The binder covers a patch of arsenate reductase from Pseudomonadota that takes in the target's A10–G12 stretch, its basic R15, R59, R93 and R106, and an acidic loop around E125–E128. Every structure and binding outcome here is computed, not measured.

Target sequence: MKPIIYHNPACGTSRNTLAILEASGETPEVIEYLVNPPSRARLVELLAAMQMPPRELLRRKGTPYDDLKLDNPALTDYQLIDAMIDHPILINRPVVITEKGTALCRPSERVFELLENPVAQFTKEDGETVTPASSQEHNPDRSAQ

Starting binder: NLLIILIKIIITEILIKILLRRVERLKQMEDSPETRRRQRRARRMIRKLRQMLRALEAYANGEEPFIDDSSAEADAADAAADQ

Co-folded model of the target and the binder:
Amino acid sequence: MKPIIYHNPACGTSRNTLAILEASGETPEVIEYLVNPPSRARLVELLAAMQMPPRELLRRKGTPYDDLKLDNPALTDYQLIDAMIDHPILINRPVVITEKGTALCRPSERVFELLENPVAQFTKEDGETVTPASSQEHNPDRSAQ
Amino acid sequence: NLLIILIKIIITEILIKILLRRVERLKQMEDSPETRRRQRRARRMIRKLRQMLRALEAYANGEEPFIDDSSAEADAADAAADQ
């Protein structure tokens, strides 16, 4: 299966994640979701595959999040998904799909868990070198903080 | 003035390259709290310069500037480590 990445080229985390996939020898299908957003059905599939409630996929900074009052706890999952469909900038990134699973790769090194072919290490755009050990689930990466 | 912007782009790219070499040299030194702190500071500066570079490139292409929130996570992690 060819990996898929829901990518934003303006986002450093998204760029580093794509670079790790490419370093592993993959040629992923790159979907720039701000230009080609997922359908509602696809977004629901992604959330289910990630075992993630919609609220955990929302971005706040630099989006209409506050204007739409999305912090209101009375909003249903359906309403939050509607907001993401209407305003794709709200969708956090990157989401990566491989034969090993689907995950929101924040930080980028979470993608190591999804690789078919191991990569021993990778150096990010800022010079930080990360390894598969850096992707540990319990507080795996300081950059996620 | 487009020429001034292009010159700033070149200078910014050179600075990023210099800092990337500094980070690499620091990785080769004996691991210590001081060398880790120097690495974090250099990486933060690289992130700021890359944000500046993207803004300069957008301006040169006649594009709207954008907000990049990707550095906030890395900056927060570095600040926590510097305690």

The binder's two helices meet the acidic loop, while its own long loop lies across the basic region. Each mutant is built from the best design so far and compared with it.

## Mutant 1

D69H and A72H replace loop residues: an aspartate salt-bridged to target R59 and R93, and an alanine grazing target K61. Mutant and parent bind about equally: true or false?

False; predicted binding is far worse, with no reliable pose. Lost charge pairing may contribute, though the mutations are not separated.

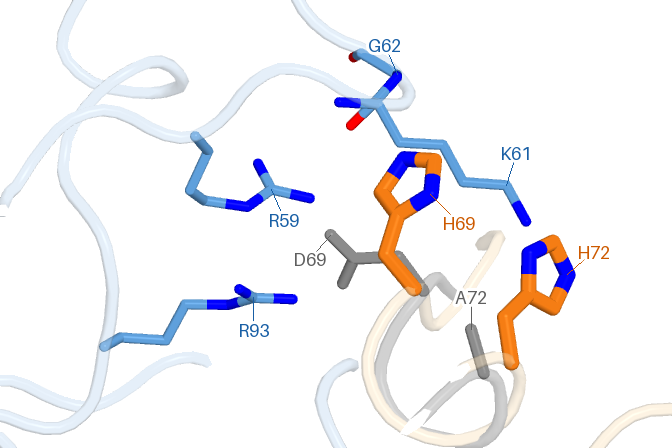
D69H and A72H overlaid on the earlier pose near target R59, K61 and R93, with old side chains gray, new ones orange and target residues blue. Throughout, dashed lines are the polar contacts of just the one model drawn; a bond that most other predictions lack is treated as absent in the text.

## Mutant 2

E73L replaces a loop glutamate paired with target R106, and A81Y an alanine without steady contact. Would these impair recognition?

Yes, severely, the prediction says. No dependable pose emerges. Leucine cannot pair with arginine, but either mutation could be responsible.

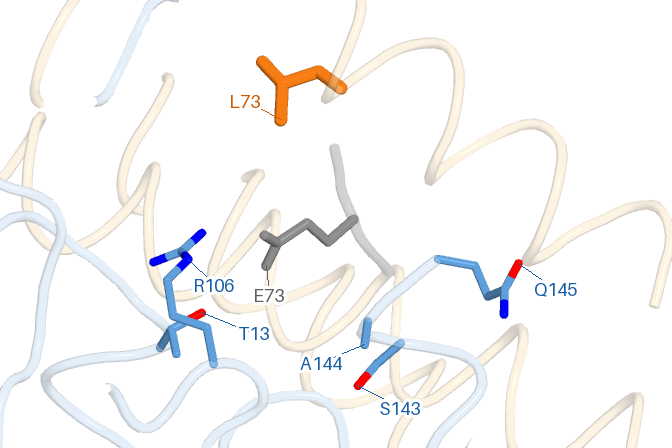
E73L overlaid on the earlier pose near target T13 and R106.

## Mutant 3

R43L alters a helix 2 contact with target D126 and E128. In the loop, F66L alters packing on target A10, D69Q neutralizes the partner of target R59 and R93, and A74L changes a noncontacting position. What should happen to binding?

It is expected to weaken greatly, and the pose becomes uncertain. Too many contacts change together to single one out.

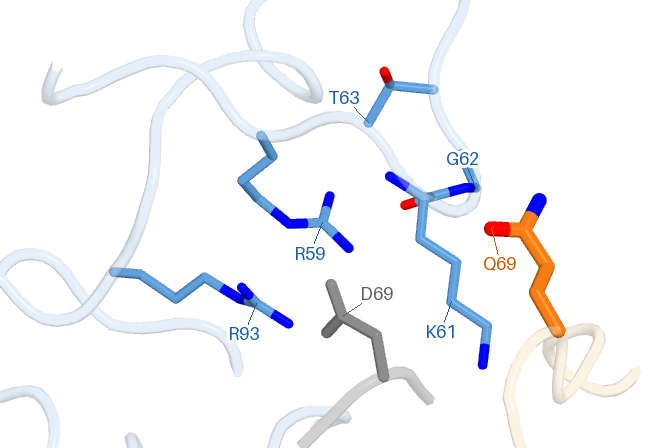
D69Q overlaid on the earlier pose near target R59 and R93.

## Mutant 4

I46L changes a helix 2 residue resting on target D126. S70G removes a loop serine that touches target C11 and hydrogen-bonds to the G12 backbone. Do we lose affinity?

Yes, predicted affinity falls sharply, leaving no trustworthy pose. Losing the hydroxyl and loosening the loop may matter, as may reshaping residue 46.

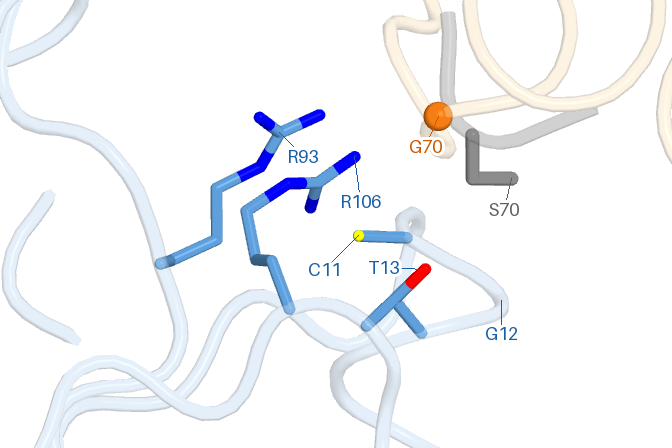
S70G beside target C11, G12 and T13.

## Mutant 5

A77E puts an acid at a loop position with no steady contact. Would it hurt binding?

No, the model suggests little effect. The glutamate only brushes target T13 and R106, probably too lightly to matter, while binder R54 stops packing on target R15.

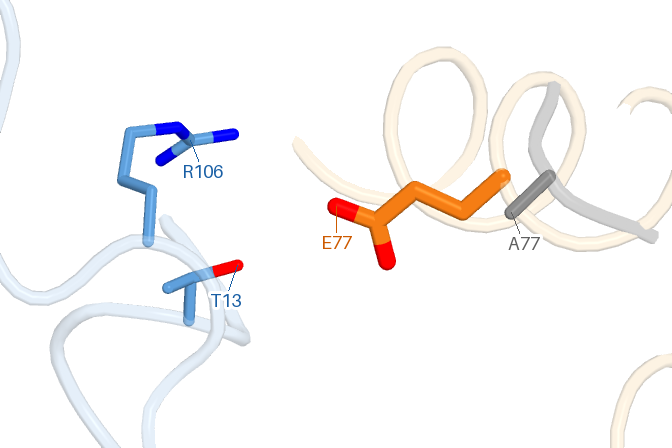
A77E near target T13 and R106, with the old binder overlaid on the new pose.

## Mutant 6

D68G removes a loop aspartate lightly touching target A10–G12 and R15. Binding stays about the same: true or false?

False; computed binding is worse, without a convincing pose. Such light contacts explain little, so the charge or the loop's shape may matter.

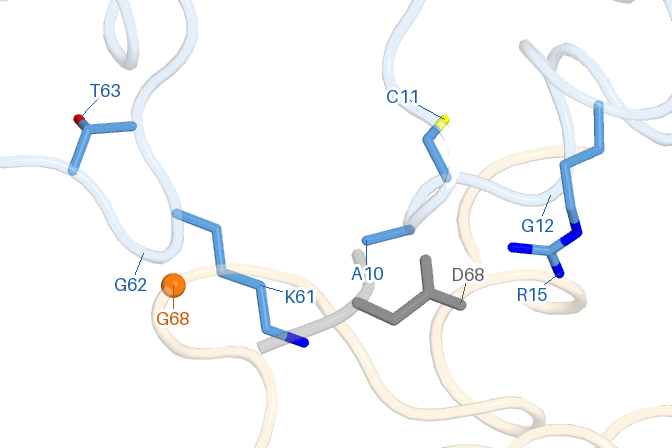
D68G overlaid on the earlier pose near target A10–G12 and R15.

## Mutant 7

F66H, A72L and E73Q change loop contacts with target A10, K61 and R106 respectively, and A81P changes a noncontacting alanine. Would recognition suffer?

Yes, greatly, by prediction, and the binder cannot be placed reliably. The salt bridge to target R106 is again given up, but alongside other changes.

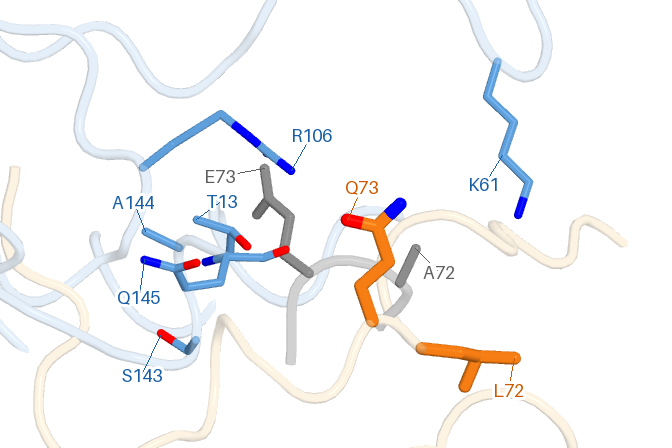
E73Q and A72L overlaid on the earlier pose near target K61 and R106.

## Mutant 8

A77N gives the noncontacting loop alanine a neutral amide. What would you expect of binding strength?

Probably no change. The pose shifts, but asparagine finds no steady partner, suggesting this position contributes little.

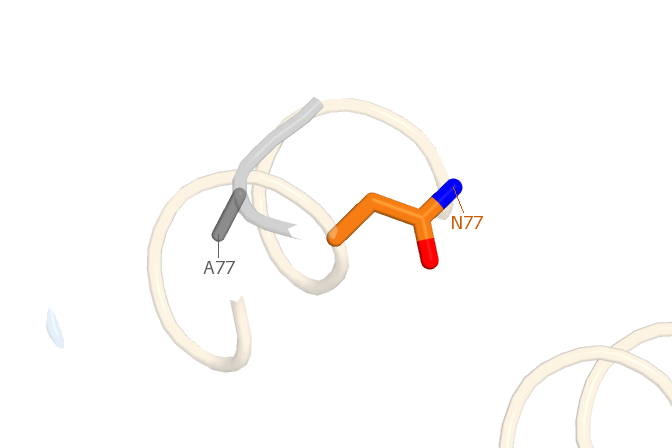
A77N, with the old binder overlaid on the new pose and no target residue close enough to draw.

## Mutant 9

S70D makes an acid of the loop serine lying against target C11 and G12. Does this cost affinity?

No, predicted affinity rises, and this becomes the best design so far. Aspartate keeps those contacts, hydrogen-bonds to target T13 and pairs with R106. A carboxylate probably suits this cluster of hydrogen-bond donors and positive charge. Nearby, binder D69 loses its salt bridges, D68 engages target N8 and R59, and F66 reaches target L34.

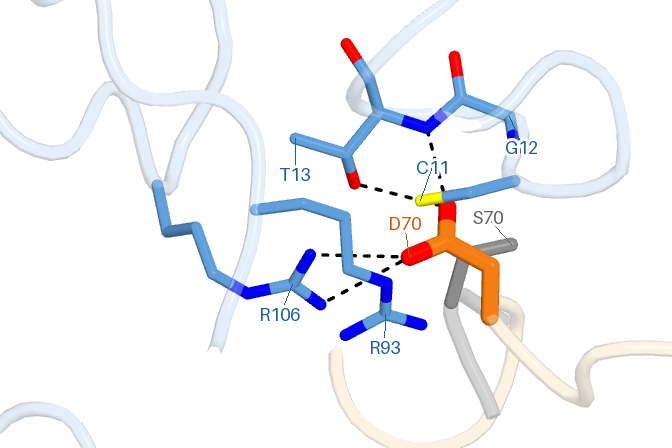
S70D among target C11, G12, T13 and R106.

## Mutant 10

A72G removes a loop methyl group grazing target K61. Would it weaken the binder's hold?

No real effect is predicted. The contact disappears and was presumably worth little.

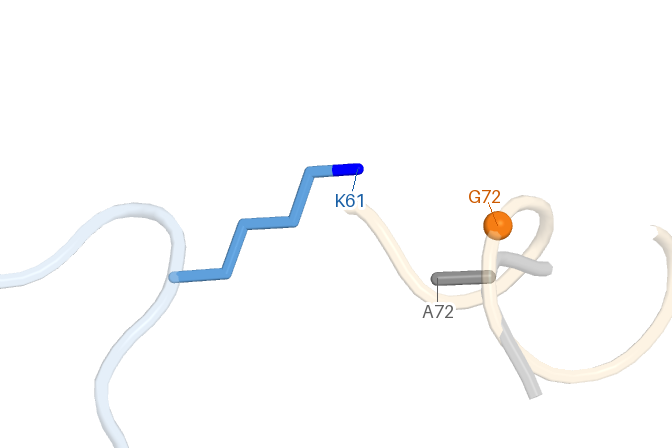
A72G beside target K61.

## Mutant 11

R36Q and R40H replace helix 2 arginines, the first skimming target S143 and the second lacking steady contact. Binding is about equal: true or false?

False; modelled binding is worse. Neither replacement holds the target, and the pose shifts: binder F66 trades target L34 for P9, and D68 trades target N8 for R15. The effect seems indirect.

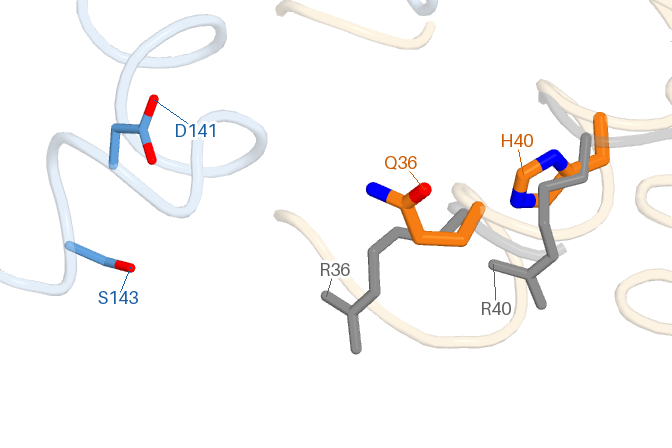
R36Q and R40H with target D141 and S143.

## Mutant 12

R54Y replaces a helix 2 arginine pressed against the like-charged target R15. In the loop, F66I alters packing on target A10, L34 and I89, A72G trims the contact with target K61, and E73Y gives up pairing with target R106. Would recognition be impaired?

No, it is predicted to improve, and all four mutations carry forward. Binder Y54 packs on target P9 and A10, I66 keeps target L34, and Y73 grazes target R106 and P107. Exchanging repulsion for ring packing at 54 is a plausible gain, though not isolated.

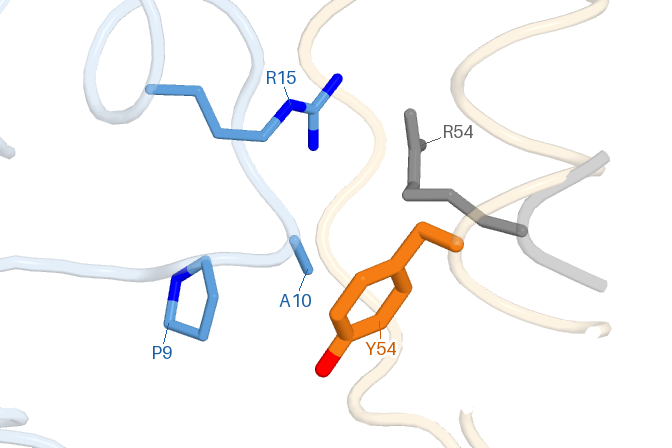
R54Y beside target P9, A10 and R15.

## Mutant 13

Y54F removes the hydroxyl from the ring on target P9 and A10. D69E and Y73E alter light loop contacts with target K61 and R106/P107 respectively, and D78G changes a noncontacting residue. How should binding respond?

It is expected to hold steady. Phenylalanine keeps the packing. In a shifted pose, binder E73 bonds to target S108 and K124 but approaches acidic E109, so gains and costs may cancel.

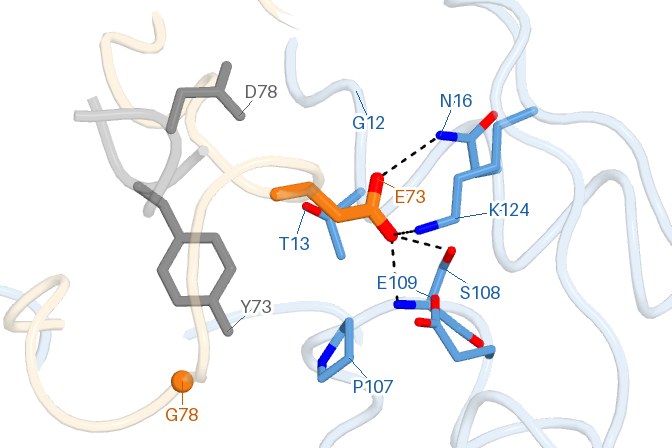
Y73E and D78G with target S108, E109 and K124, the old binder overlaid on the new pose.

## Mutant 14

A74Q lengthens a loop residue with no steady partner. Do we lose affinity?

No, computed affinity is kept. Glutamine merely brushes target E128, apparently adding little.

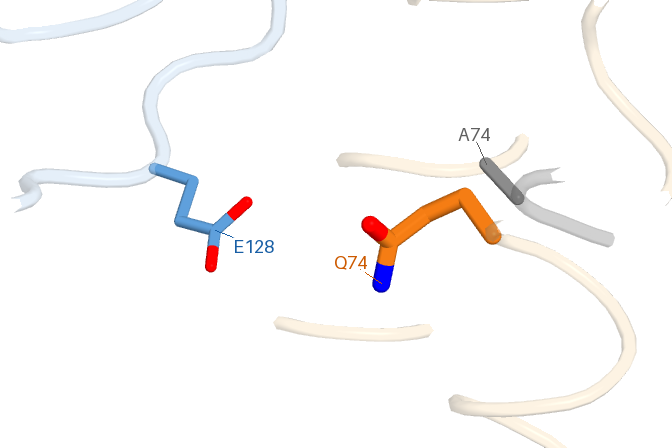
A74Q near target E128.

## Mutant 15

R22M changes a noncontacting helix 1 residue. D68Y replaces the loop aspartate now bonded to target N8, R59 and R93. Would these hurt binding?

Yes, they are predicted to. Tyrosine packs only on target A10, the pose shifts, and binder D70 loses its bonds to target T13 and R106. Together with D68G, this suggests that 68 needs its acid.

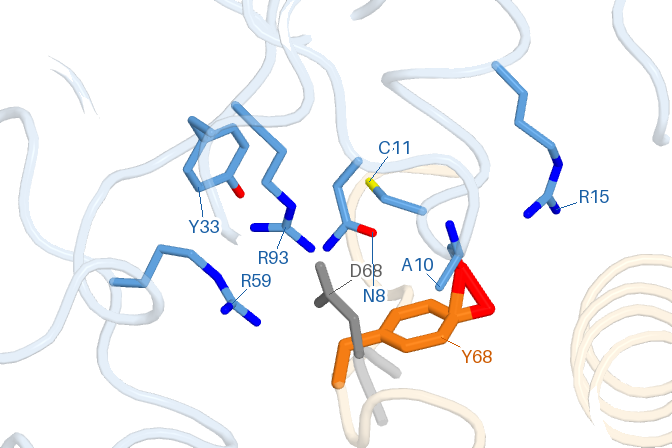
D68Y among target N8, A10, R59 and R93.

## Mutant 16

D69G removes a loop aspartate now just grazing target K61, and A74E charges a noncontacting alanine. Binding is about unchanged: true or false?

False; predicted binding is better, and both mutations are kept. Binder E74 hydrogen-bonds to target T13 and packs on P107. The pose shifts, with binder D70 leaving target T13 for R59 and R93, and binder Q51 bonding to target A10 and R15. Glycine may let the loop resettle while glutamate anchors it, but neither is tested alone.

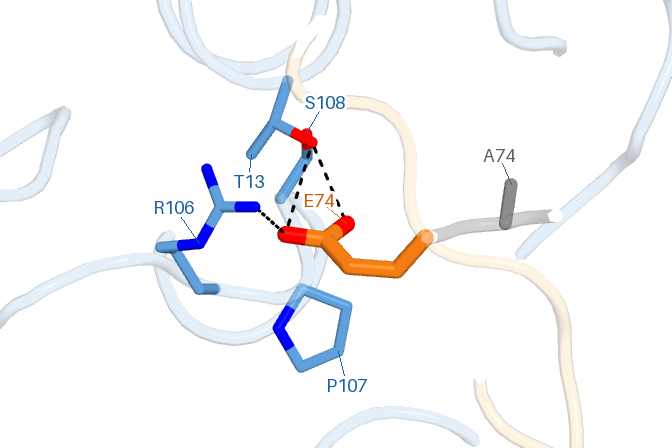
A74E beside target T13, R106 and P107.

## Mutant 17

E24H changes a noncontacting helix 1 residue. In helix 2, I46P and Y54F alter packing on target D126 and P9/A10 respectively. Y73F removes the hydroxyl of a loop tyrosine now hydrogen-bonded to target R15 and E125. Would recognition suffer?

Yes, predicted recognition is far worse, with no credible pose. Proline may disrupt the helix, and the lost hydrogen bonds may add to that. Y54F was tolerated in mutant 13.

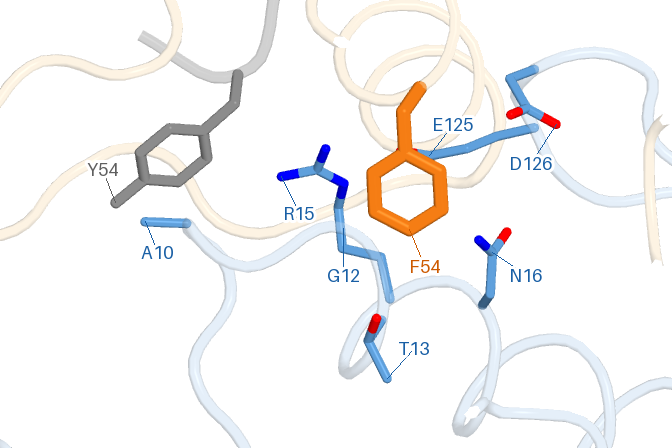
Y54F overlaid on the earlier pose near target A10 and R15.

## Mutant 18

Four loop mutations come together. D70S removes the partner of target R59 and R93, and G72E replaces a glycine whose backbone bonds to target T13 and R106. Y73E changes the ring on target G12 and E125, and E74A removes a contact with target T13 and P107. What should binding do?

Probably weaken. Binder E72 and E73 both pair with target R106, but the pose shifts, A74 has no steady partner, and binder Q51 and S71 lose their hydrogen bonds. The new salt bridges seem unable to replace that network.

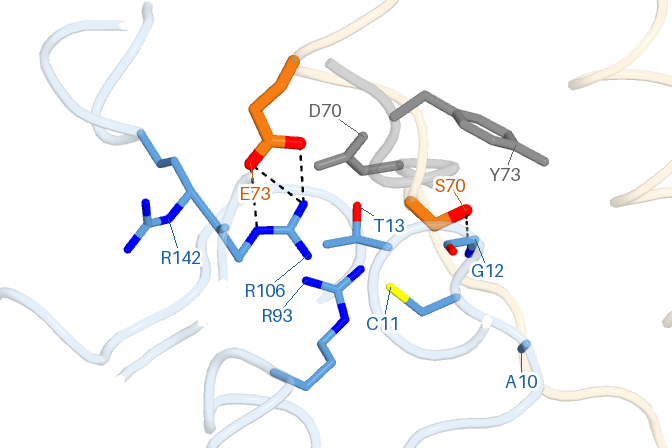
D70S and Y73E near target C11, G12 and R106, with the old binder overlaid on the new pose.

## Mutant 19

Y73A alone removes the loop ring that packs on target G12 and hydrogen-bonds to R15 and E125. Do we lose affinity?

Yes, predicted affinity falls. Alanine packs only on target P107, and binder Q51 and S71 lose their hydrogen bonds. In this loop arrangement, tyrosine appears to support its neighbors too.

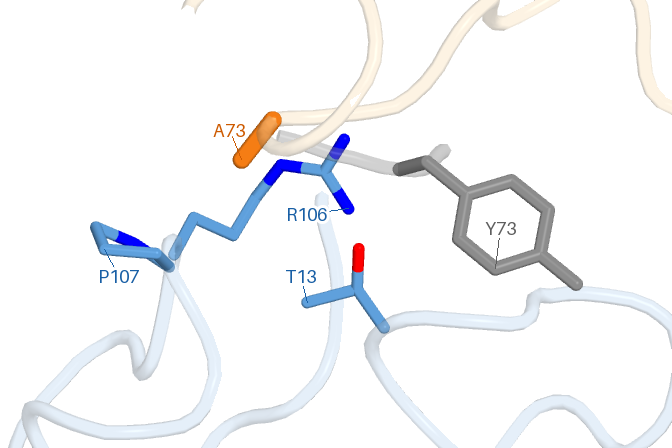
Y73A near target T13, R106 and P107, with the old binder overlaid on the new pose.

## What this target wants

The best design overall is mutant 16, carrying R54Y, F66I, D69G, S70D, A72G, E73Y and A74E. It is predicted to bind far better than the start, with a confidently modelled interface.

Final binder: NLLIILIKIIITEILIKILLRRVERLKQMEDSPETRRRQRRARRMIRKLRQMLYALEAYANGEEPIIDGDSGYEDAADAAADQ

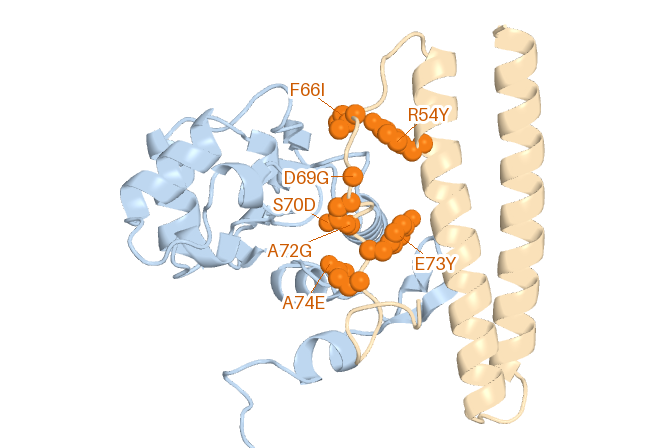
The final complex, with the target pale blue, the binder pale orange and the mutated side chains as orange spheres.

The predictions favor aspartates at binder 68 and 70, facing target R59 and R93. They favor tyrosine at 73, bridging target R15 and E125, with single mutations supporting the choices at all three positions. Less directly, they favor glutamate at 74 against target T13, an aromatic ring at 54 and a hydrophobic residue at 66 over target P9 and A10. Glycines suit the final loop at 69 and 72, and the backbones of 71 and 72 bond to target G12, T13 and R106.

On the helices, binder V23, K27, R43, I46, R47 and R50 hold the target's acidic loop in both the starting and final designs, and Q51 adds bonds to target A10 and R15. The predictions argue against removing the acid at 68, shrinking Y73 to alanine or replacing R36 and R40 together, and probably against proline in helix 2 or positive charge at 54. Neither substitution at 77 offers a predicted gain.